The target is a MarR family transcriptional regulator from Nocardioidaceae.

Target sequence: MTANASTSWLDDDEAEAWLALASILQVLPAALDAQLTHDADLTFFEFLVLAQLAEVGDEPMRLSELASATHATLPRLSRVLAGLESDGLVTRQVSSDDARSRHAHLTDTGWERLAQAAPGHVARIRELFVERLTREQVRQVRRIGDRILAGIDPAQRVLAGTRGSARGRQGLSRFPTRPRTED

Starting minibinder: SRKEALKEALEWLKRINRKAMERFMRRIRELEESGASEEEIRKLKRRMMKVRERNMKSFKKIEEKIQ

A model of the two together, with the target as the first chain:
Amino acid sequence: MTANASTSWLDDDEAEAWLALASILQVLPAALDAQLTHDADLTFFEFLVLAQLAEVGDEPMRLSELASATHATLPRLSRVLAGLESDGLVTRQVSSDDARSRHAHLTDTGWERLAQAAPGHVARIRELFVERLTREQVRQVRRIGDRILAGIDPAQRVLAGTRGSARGRQGLSRFPTRPRTED
Amino acid sequence: SRKEALKEALEWLKRINRKAMERFMRRIRELEESGASEEEIRKLKRRMMKVRERNMKSFKKIEEKIQ
Repeated sequence: MTANASTSWLDDDEAEAWLALASILQVLPAALDAQLTHDADLTFFEFLVLAQLAEVGDEPMRLSELASATHATLPRLSRVLAGLESDGLVTRQVSSDDARSRHAHLTDTGWERLAQAAPGHVARIRELFVERLTREQVRQVRRIGDRILAGIDPAQRVLAGTRGSARGRQGLSRFPTRPRTED
Repeated sequence: SRKEALKEALEWLKRINRKAMERFMRRIRELEESGASEEEIRKLKRRMMKVRERNMKSFKKIEEKIQ
């Protein structure tokens, strides 16, 4: 059996690392979608949108900021928001300050759906990722992610919602995600 | 630390659940004031309780990992 027909241009360590990453890219999105669909009839991307809107509470969030926070193009985000709006989970509105600027916020049903989805999602992420890795490996995944994303598009960042991200996205969060006490 | 991260996750989940419960209660009150049927109100109350029960089970599991 050949080690890898498509990676003859990589040494053994590089090929093994690439195949591991490629395998994760093939299976991980489906696993996350399965949990969210089962628990709350949401895709992973829809969950990310709802979670980002929840971070600003009852205040509307600009679509451009939401697209950046979810790593989406505006056209993709707009299509997903239309579906979420059709399901009654979000509402879109034109900004009172800028008629070309659109905002989104969670509805009551959106908060309900997020509450249905979030506990299982936290548990699934921990099961699939955190509980399978050493603490050092967890830290390395973040650093690896940052380096790879920088090479794809310098504006790309690891998804918001961590303590470090809170400092970098002052205008996107209305709530601290973590107390400011020392560990 | 992993314990502190679990506590923060639990706090976040509890905030989401609390917001959802507050909105359920407002919706129930609005239905009562608008004269909605007893069946419609009862359905909404059941949805609220189902969400709450699921969340409480999840909180308990996370709390056990913190201990």

Every structure and binding effect described here is computed, and none has been measured.

## Candidate 1: R23H

Arg23, on the binder's first helix, forms salt bridges with the target's Asp58 and Asp108 and rests against its Trp111. Would R23H make a stronger or a weaker candidate? Stronger, the prediction says, and it becomes the best design so far.

The histidine hydrogen-bonds to both aspartates and still touches Trp111. The binder shifts, losing some contacts but bringing its Ala20 onto that tryptophan and its Lys19 to the backbone of target Glu55. A shorter polar side chain may let the helix settle closer.

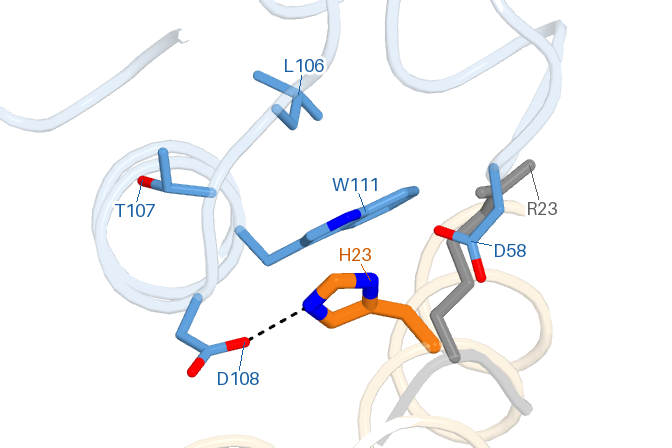
R23H with the old binder laid onto the new pose, the old side chain gray, the new one orange, and target residues including Asp58, Asp108 and Trp111 blue. Only one of the repeated predictions is pictured each time, with dashes for its possible hydrogen bonds; the text follows the consensus of the predictions, so the two can differ.

## Candidate 2: L13R

Leu13, on the same helix, lies against the target's Ala118 and Pro119. Does L13R raise binding? It doesn't; predicted binding falls sharply.

The arginine reaches Pro119 and hydrogen-bonds to its backbone, but loses Ala118. That bond probably cannot repay the cost of putting a charge on a nonpolar patch.

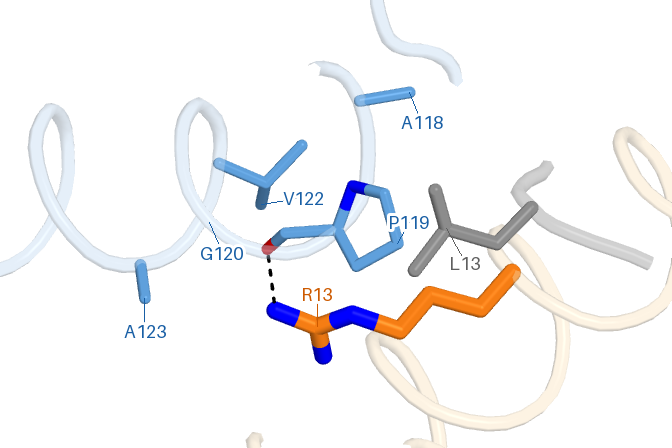
L13R beside target Ala118, Pro119 and Val122.

## Candidate 3: H23V

The binder's His23 bonds to target Asp58 and Asp108 and leans on Trp111. Would H23V hurt the binder's grip? Yes, it is predicted to weaken binding, so histidine stays.

Valine touches Asp108 and Trp111, and the binder moves. The likely trouble is that a hydrocarbon side chain has no hydrogen bond to offer either aspartate.

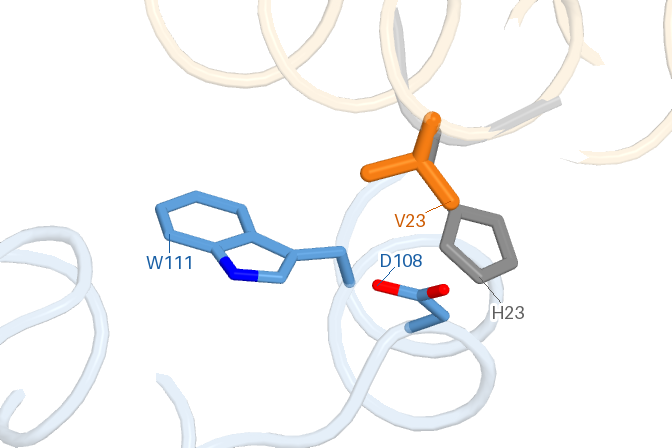
H23V near target Asp108 and Trp111, with the old binder laid onto the new pose.

## Candidate 4: F24K

Next door, binder Phe24 sits against the target's Asp108 and Trp111. How does F24K affect the thermodynamic favourability of binding? It is predicted to go down a long way.

No reliable placement emerges for this candidate, so its contacts are unknown. Lysine might seem suited to a nearby aspartate, but it presumably cannot replace the ring's broad packing surface.

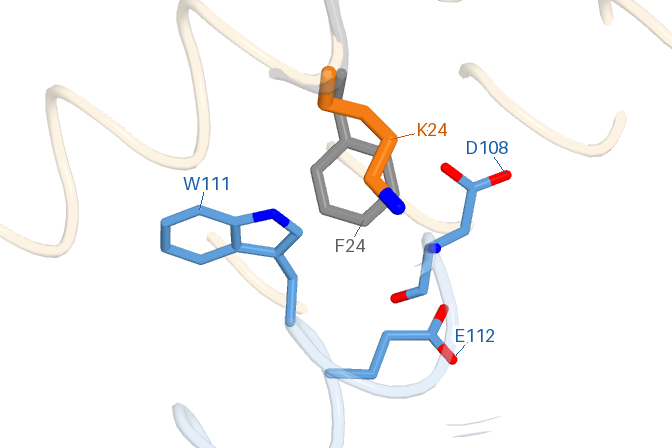
F24K laid onto the earlier design's pose, near target Asp108, Trp111 and Glu112.

## Candidate 5: E4Y

Glu4, near the start of the binder's first helix, has no consistent partner on the target. Is E4Y deleterious to binding? No, it is predicted to be about neutral, and it is not kept.

The tyrosine lies against target Arg135. Aromatic rings often pair well with arginine, but this contact may be too peripheral to matter.

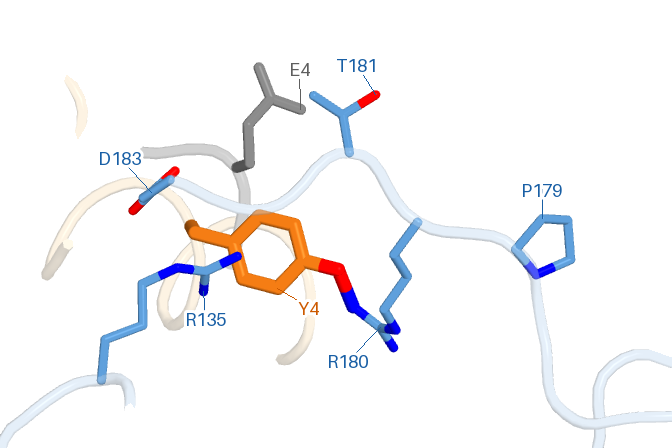
E4Y with target Arg135, Pro179 and Arg180.

## Candidate 6: H23N

Return to binder His23, which links target Asp58 and Asp108 beside Trp111. Would H23N make the binder better? Probably not; predicted binding looks unchanged, and histidine remains.

In a shifted pose, asparagine keeps the hydrogen bond to Asp108 and lets go of Asp58 and Trp111, while binder Lys19 picks up Asp58. Set beside valine, this suggests that a compact hydrogen-bond donor facing Asp108 is what counts.

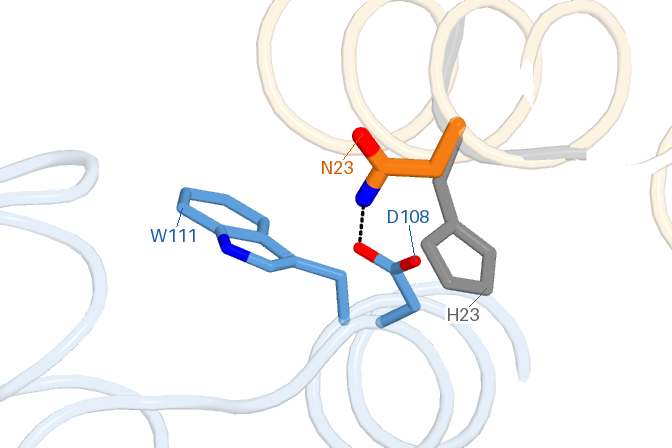
H23N near target Asp108 and Trp111, with the old binder laid onto the new pose.

## Candidate 7: R15Q

Arg15, midway along the binder's first helix, makes a salt bridge with target Glu55. Would R15Q give a stronger or a weaker candidate? Neither; it is computed to be roughly equivalent, and arginine stays.

Glutamine finds no lasting contact, and small gains and losses appear elsewhere. The bridge apparently contributes little, as is common when water competes for both charges.

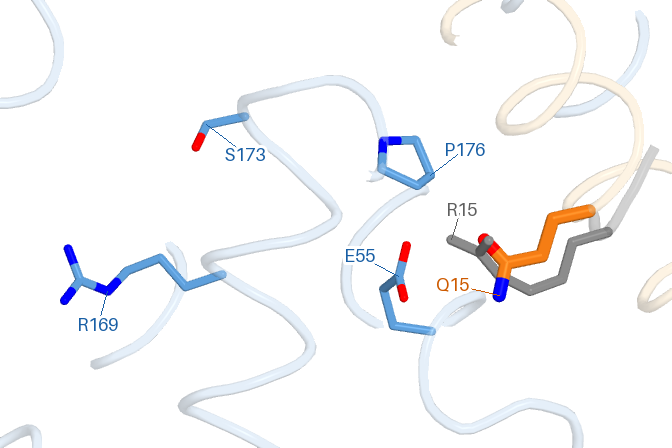
R15Q with target Glu55, Arg169, Ser173 and Pro176.

## Candidate 8: E4Q

Binder Glu4 still holds nothing steadily on the target. Does removing its charge with E4Q raise binding? It doesn't; predicted binding is flat, and the edit is set aside.

Glutamine is just as unattached. With acidic, aromatic and amide side chains faring alike, this position seems permissive.

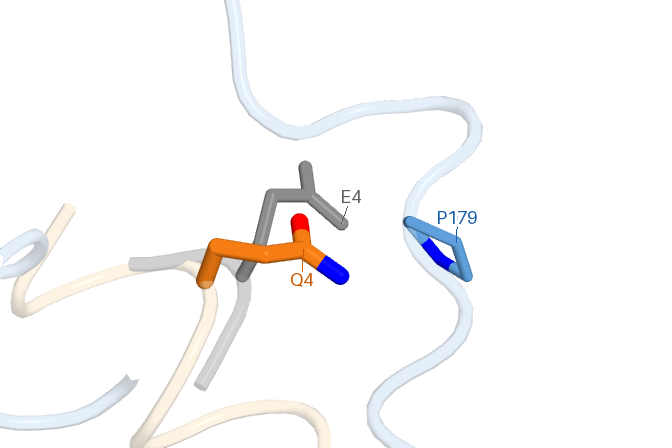
E4Q near target Pro179.

## Candidate 9: H23W

Binder His23 fits its small ring among target Asp58, Asp108 and Trp111. Would the larger ring of H23W hurt the binder's grip? Yes, it is expected to weaken binding severely.

The modelled complex is too uncertain to read contacts from. Tryptophan can donate a hydrogen bond, but it is plausibly too bulky and rigid for a site that suits histidine and asparagine.

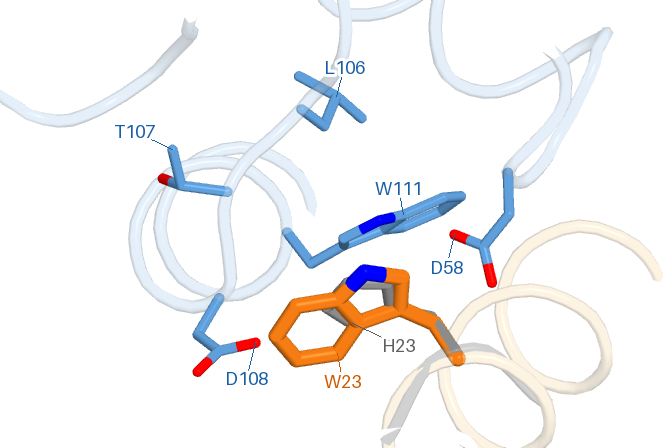
H23W laid onto the earlier design's pose, near target Asp58, Asp108 and Trp111.

## Candidate 10: S58D

On the binder's second helix, Ser58 touches target Pro119. What does S58D do to the favourability of binding? By the prediction it is essentially unaffected, so serine stays.

Aspartate touches the same proline, and binder Phe24 gains contact with target Glu112. The new charge finds no partner on the target and may simply remain in water.

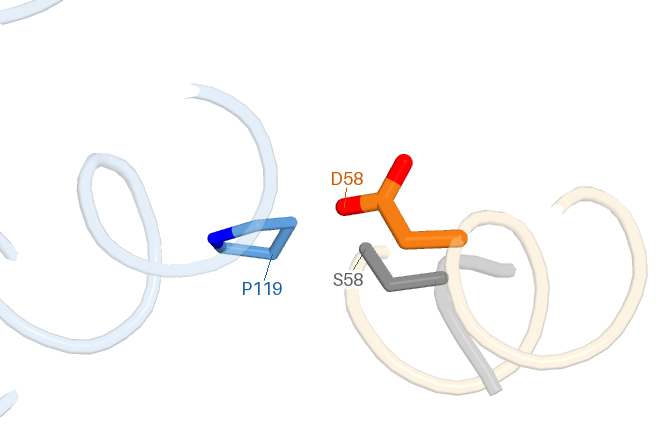
S58D beside target Pro119.

## Candidate 11: K19I

Back on the first helix, binder Lys19 hydrogen-bonds to the backbone of target Glu55 and lies along that residue and Trp111. Is K19I deleterious to binding? Yes, it is predicted to be, and it is dropped.

Isoleucine keeps Trp111 but loses Glu55. The cost could come from the missing bond or from a branched, greasy group fitting poorly beside a polar surface; this candidate alone cannot separate the two.

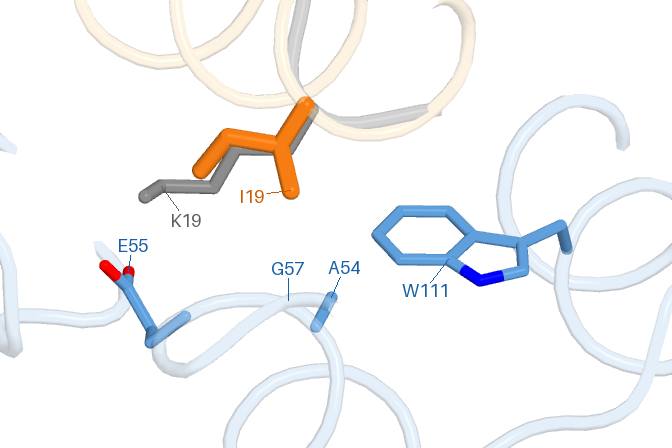
K19I with target Ala54, Glu55, Gly57 and Trp111.

## Candidate 12: A5M

Ala5, early in the binder's first helix, only grazes target Arg126. Would A5M make the binder better? Probably not; computed binding looks much the same, and alanine is retained.

Methionine stretches to target Val130. The modest nonpolar contact may only just pay for restraining a flexible side chain.

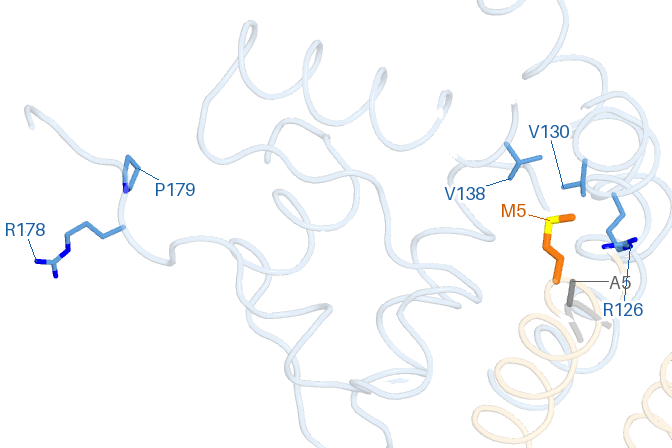
A5M with target Arg126, Val130 and Val138.

## Candidate 13: A9E

One turn along, binder Ala9 lightly brushes the target's Val122 and Pro176. Would A9E make a stronger or a weaker candidate? Stronger, by the prediction, and the edit joins R23H in the best design so far.

Glutamate lies across target Val122 and Ala123 and forms a salt bridge with Arg126. Its carbon stem probably fills space that alanine left open. Its charge may also ease repulsion, since the binder's Arg2 and now its Lys65 sit close to that target arginine.

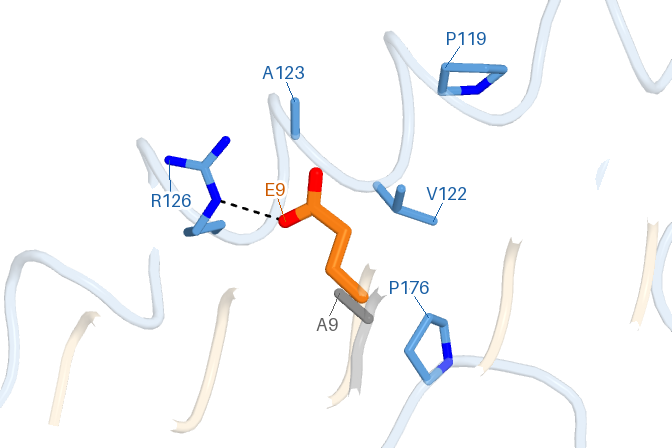
A9E with target Val122, Ala123, Arg126 and Pro176.

## Candidate 14: K19G

In this new background, binder Lys19 still bonds to the backbone of target Glu55 and touches Gly57 and Trp111. Does K19G raise binding? It doesn't; predicted binding stays level, and lysine is kept.

Glycine scarcely reaches Trp111, and the bond to Glu55 is gone. That bond therefore looks dispensable, which points to poor fit as isoleucine's problem, although the two edits are made in different backgrounds.

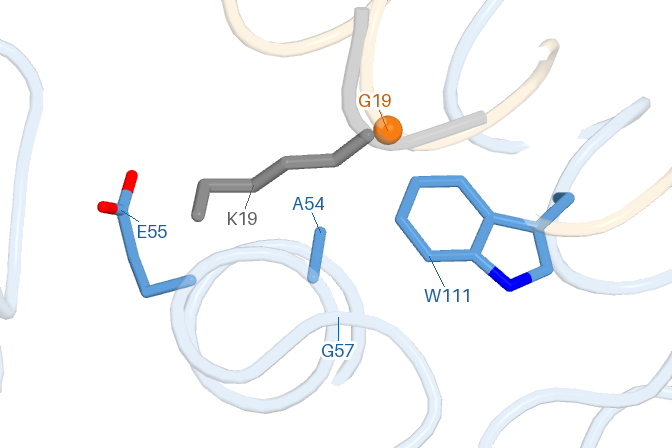
K19G with target Ala54, Glu55, Gly57 and Trp111.

## Candidate 15: L13Y

Binder Leu13 now nestles against the target's Ala118, Pro119 and Val122. Would L13Y hurt the binder's grip? Yes, modelled binding is far weaker.

Though larger, tyrosine only skims Ala118 and Pro119. The binder's Arg2 also loses its salt bridge to target Glu131, and its Leu6 leaves target Arg126. The rigid ring probably cannot fit where leucine does, and so loosens this end of the helix.

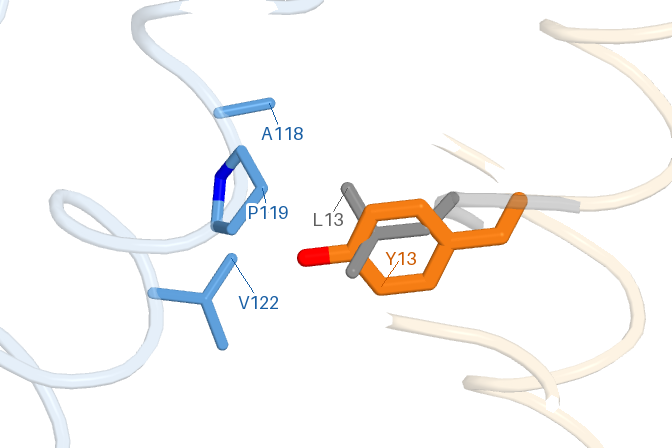
L13Y beside target Ala118, Pro119 and Val122.

## What this target wants

The best design overall carries R23H+A9E and is predicted to bind far better than the start, with a confidently modelled interface.

Final sequence: SRKEALKEELEWLKRINRKAMEHFMRRIRELEESGASEEEIRKLKRRMMKVRERNMKSFKKIEEKIQ

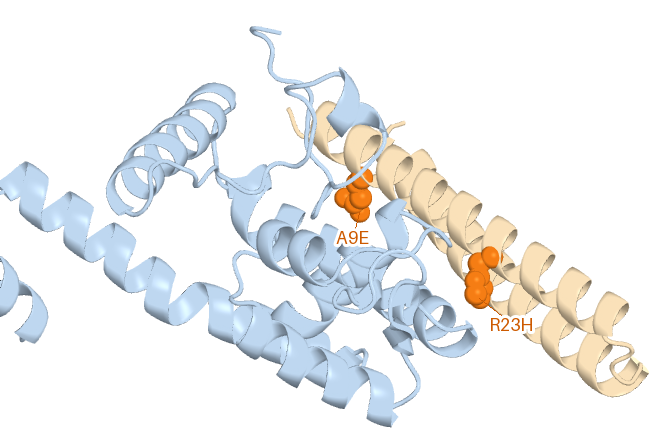
The whole final complex, with the target pale blue, the binder pale orange and the side chains of R23H+A9E as orange spheres.

The predictions favour a binder whose first helix matches three neighbouring surfaces. At the target's Asp58, Asp108 and Trp111, they favour a compact hydrogen-bond donor at binder position 23, histidine or about equally asparagine, with phenylalanine at 24. On the target's nonpolar Ala118, Pro119 and Val122, they favour leucine at binder position 13. Opposite target Arg126, they favour glutamate at binder position 9, which supplies both packing and a complementary charge. The binder's Trp12, Arg27 and Arg47 also sit in the modelled interface, but no edit tests their worth.

The same predictions argue against arginine or tyrosine at binder position 13, valine or tryptophan at 23, lysine at 24 and isoleucine at 19. They are indifferent to the edits tried at 4, 5, 15 and 58, even when a contact appears or vanishes. Here an added contact is not enough on its own: the predicted gains come where a side chain suits its site in both size and chemistry.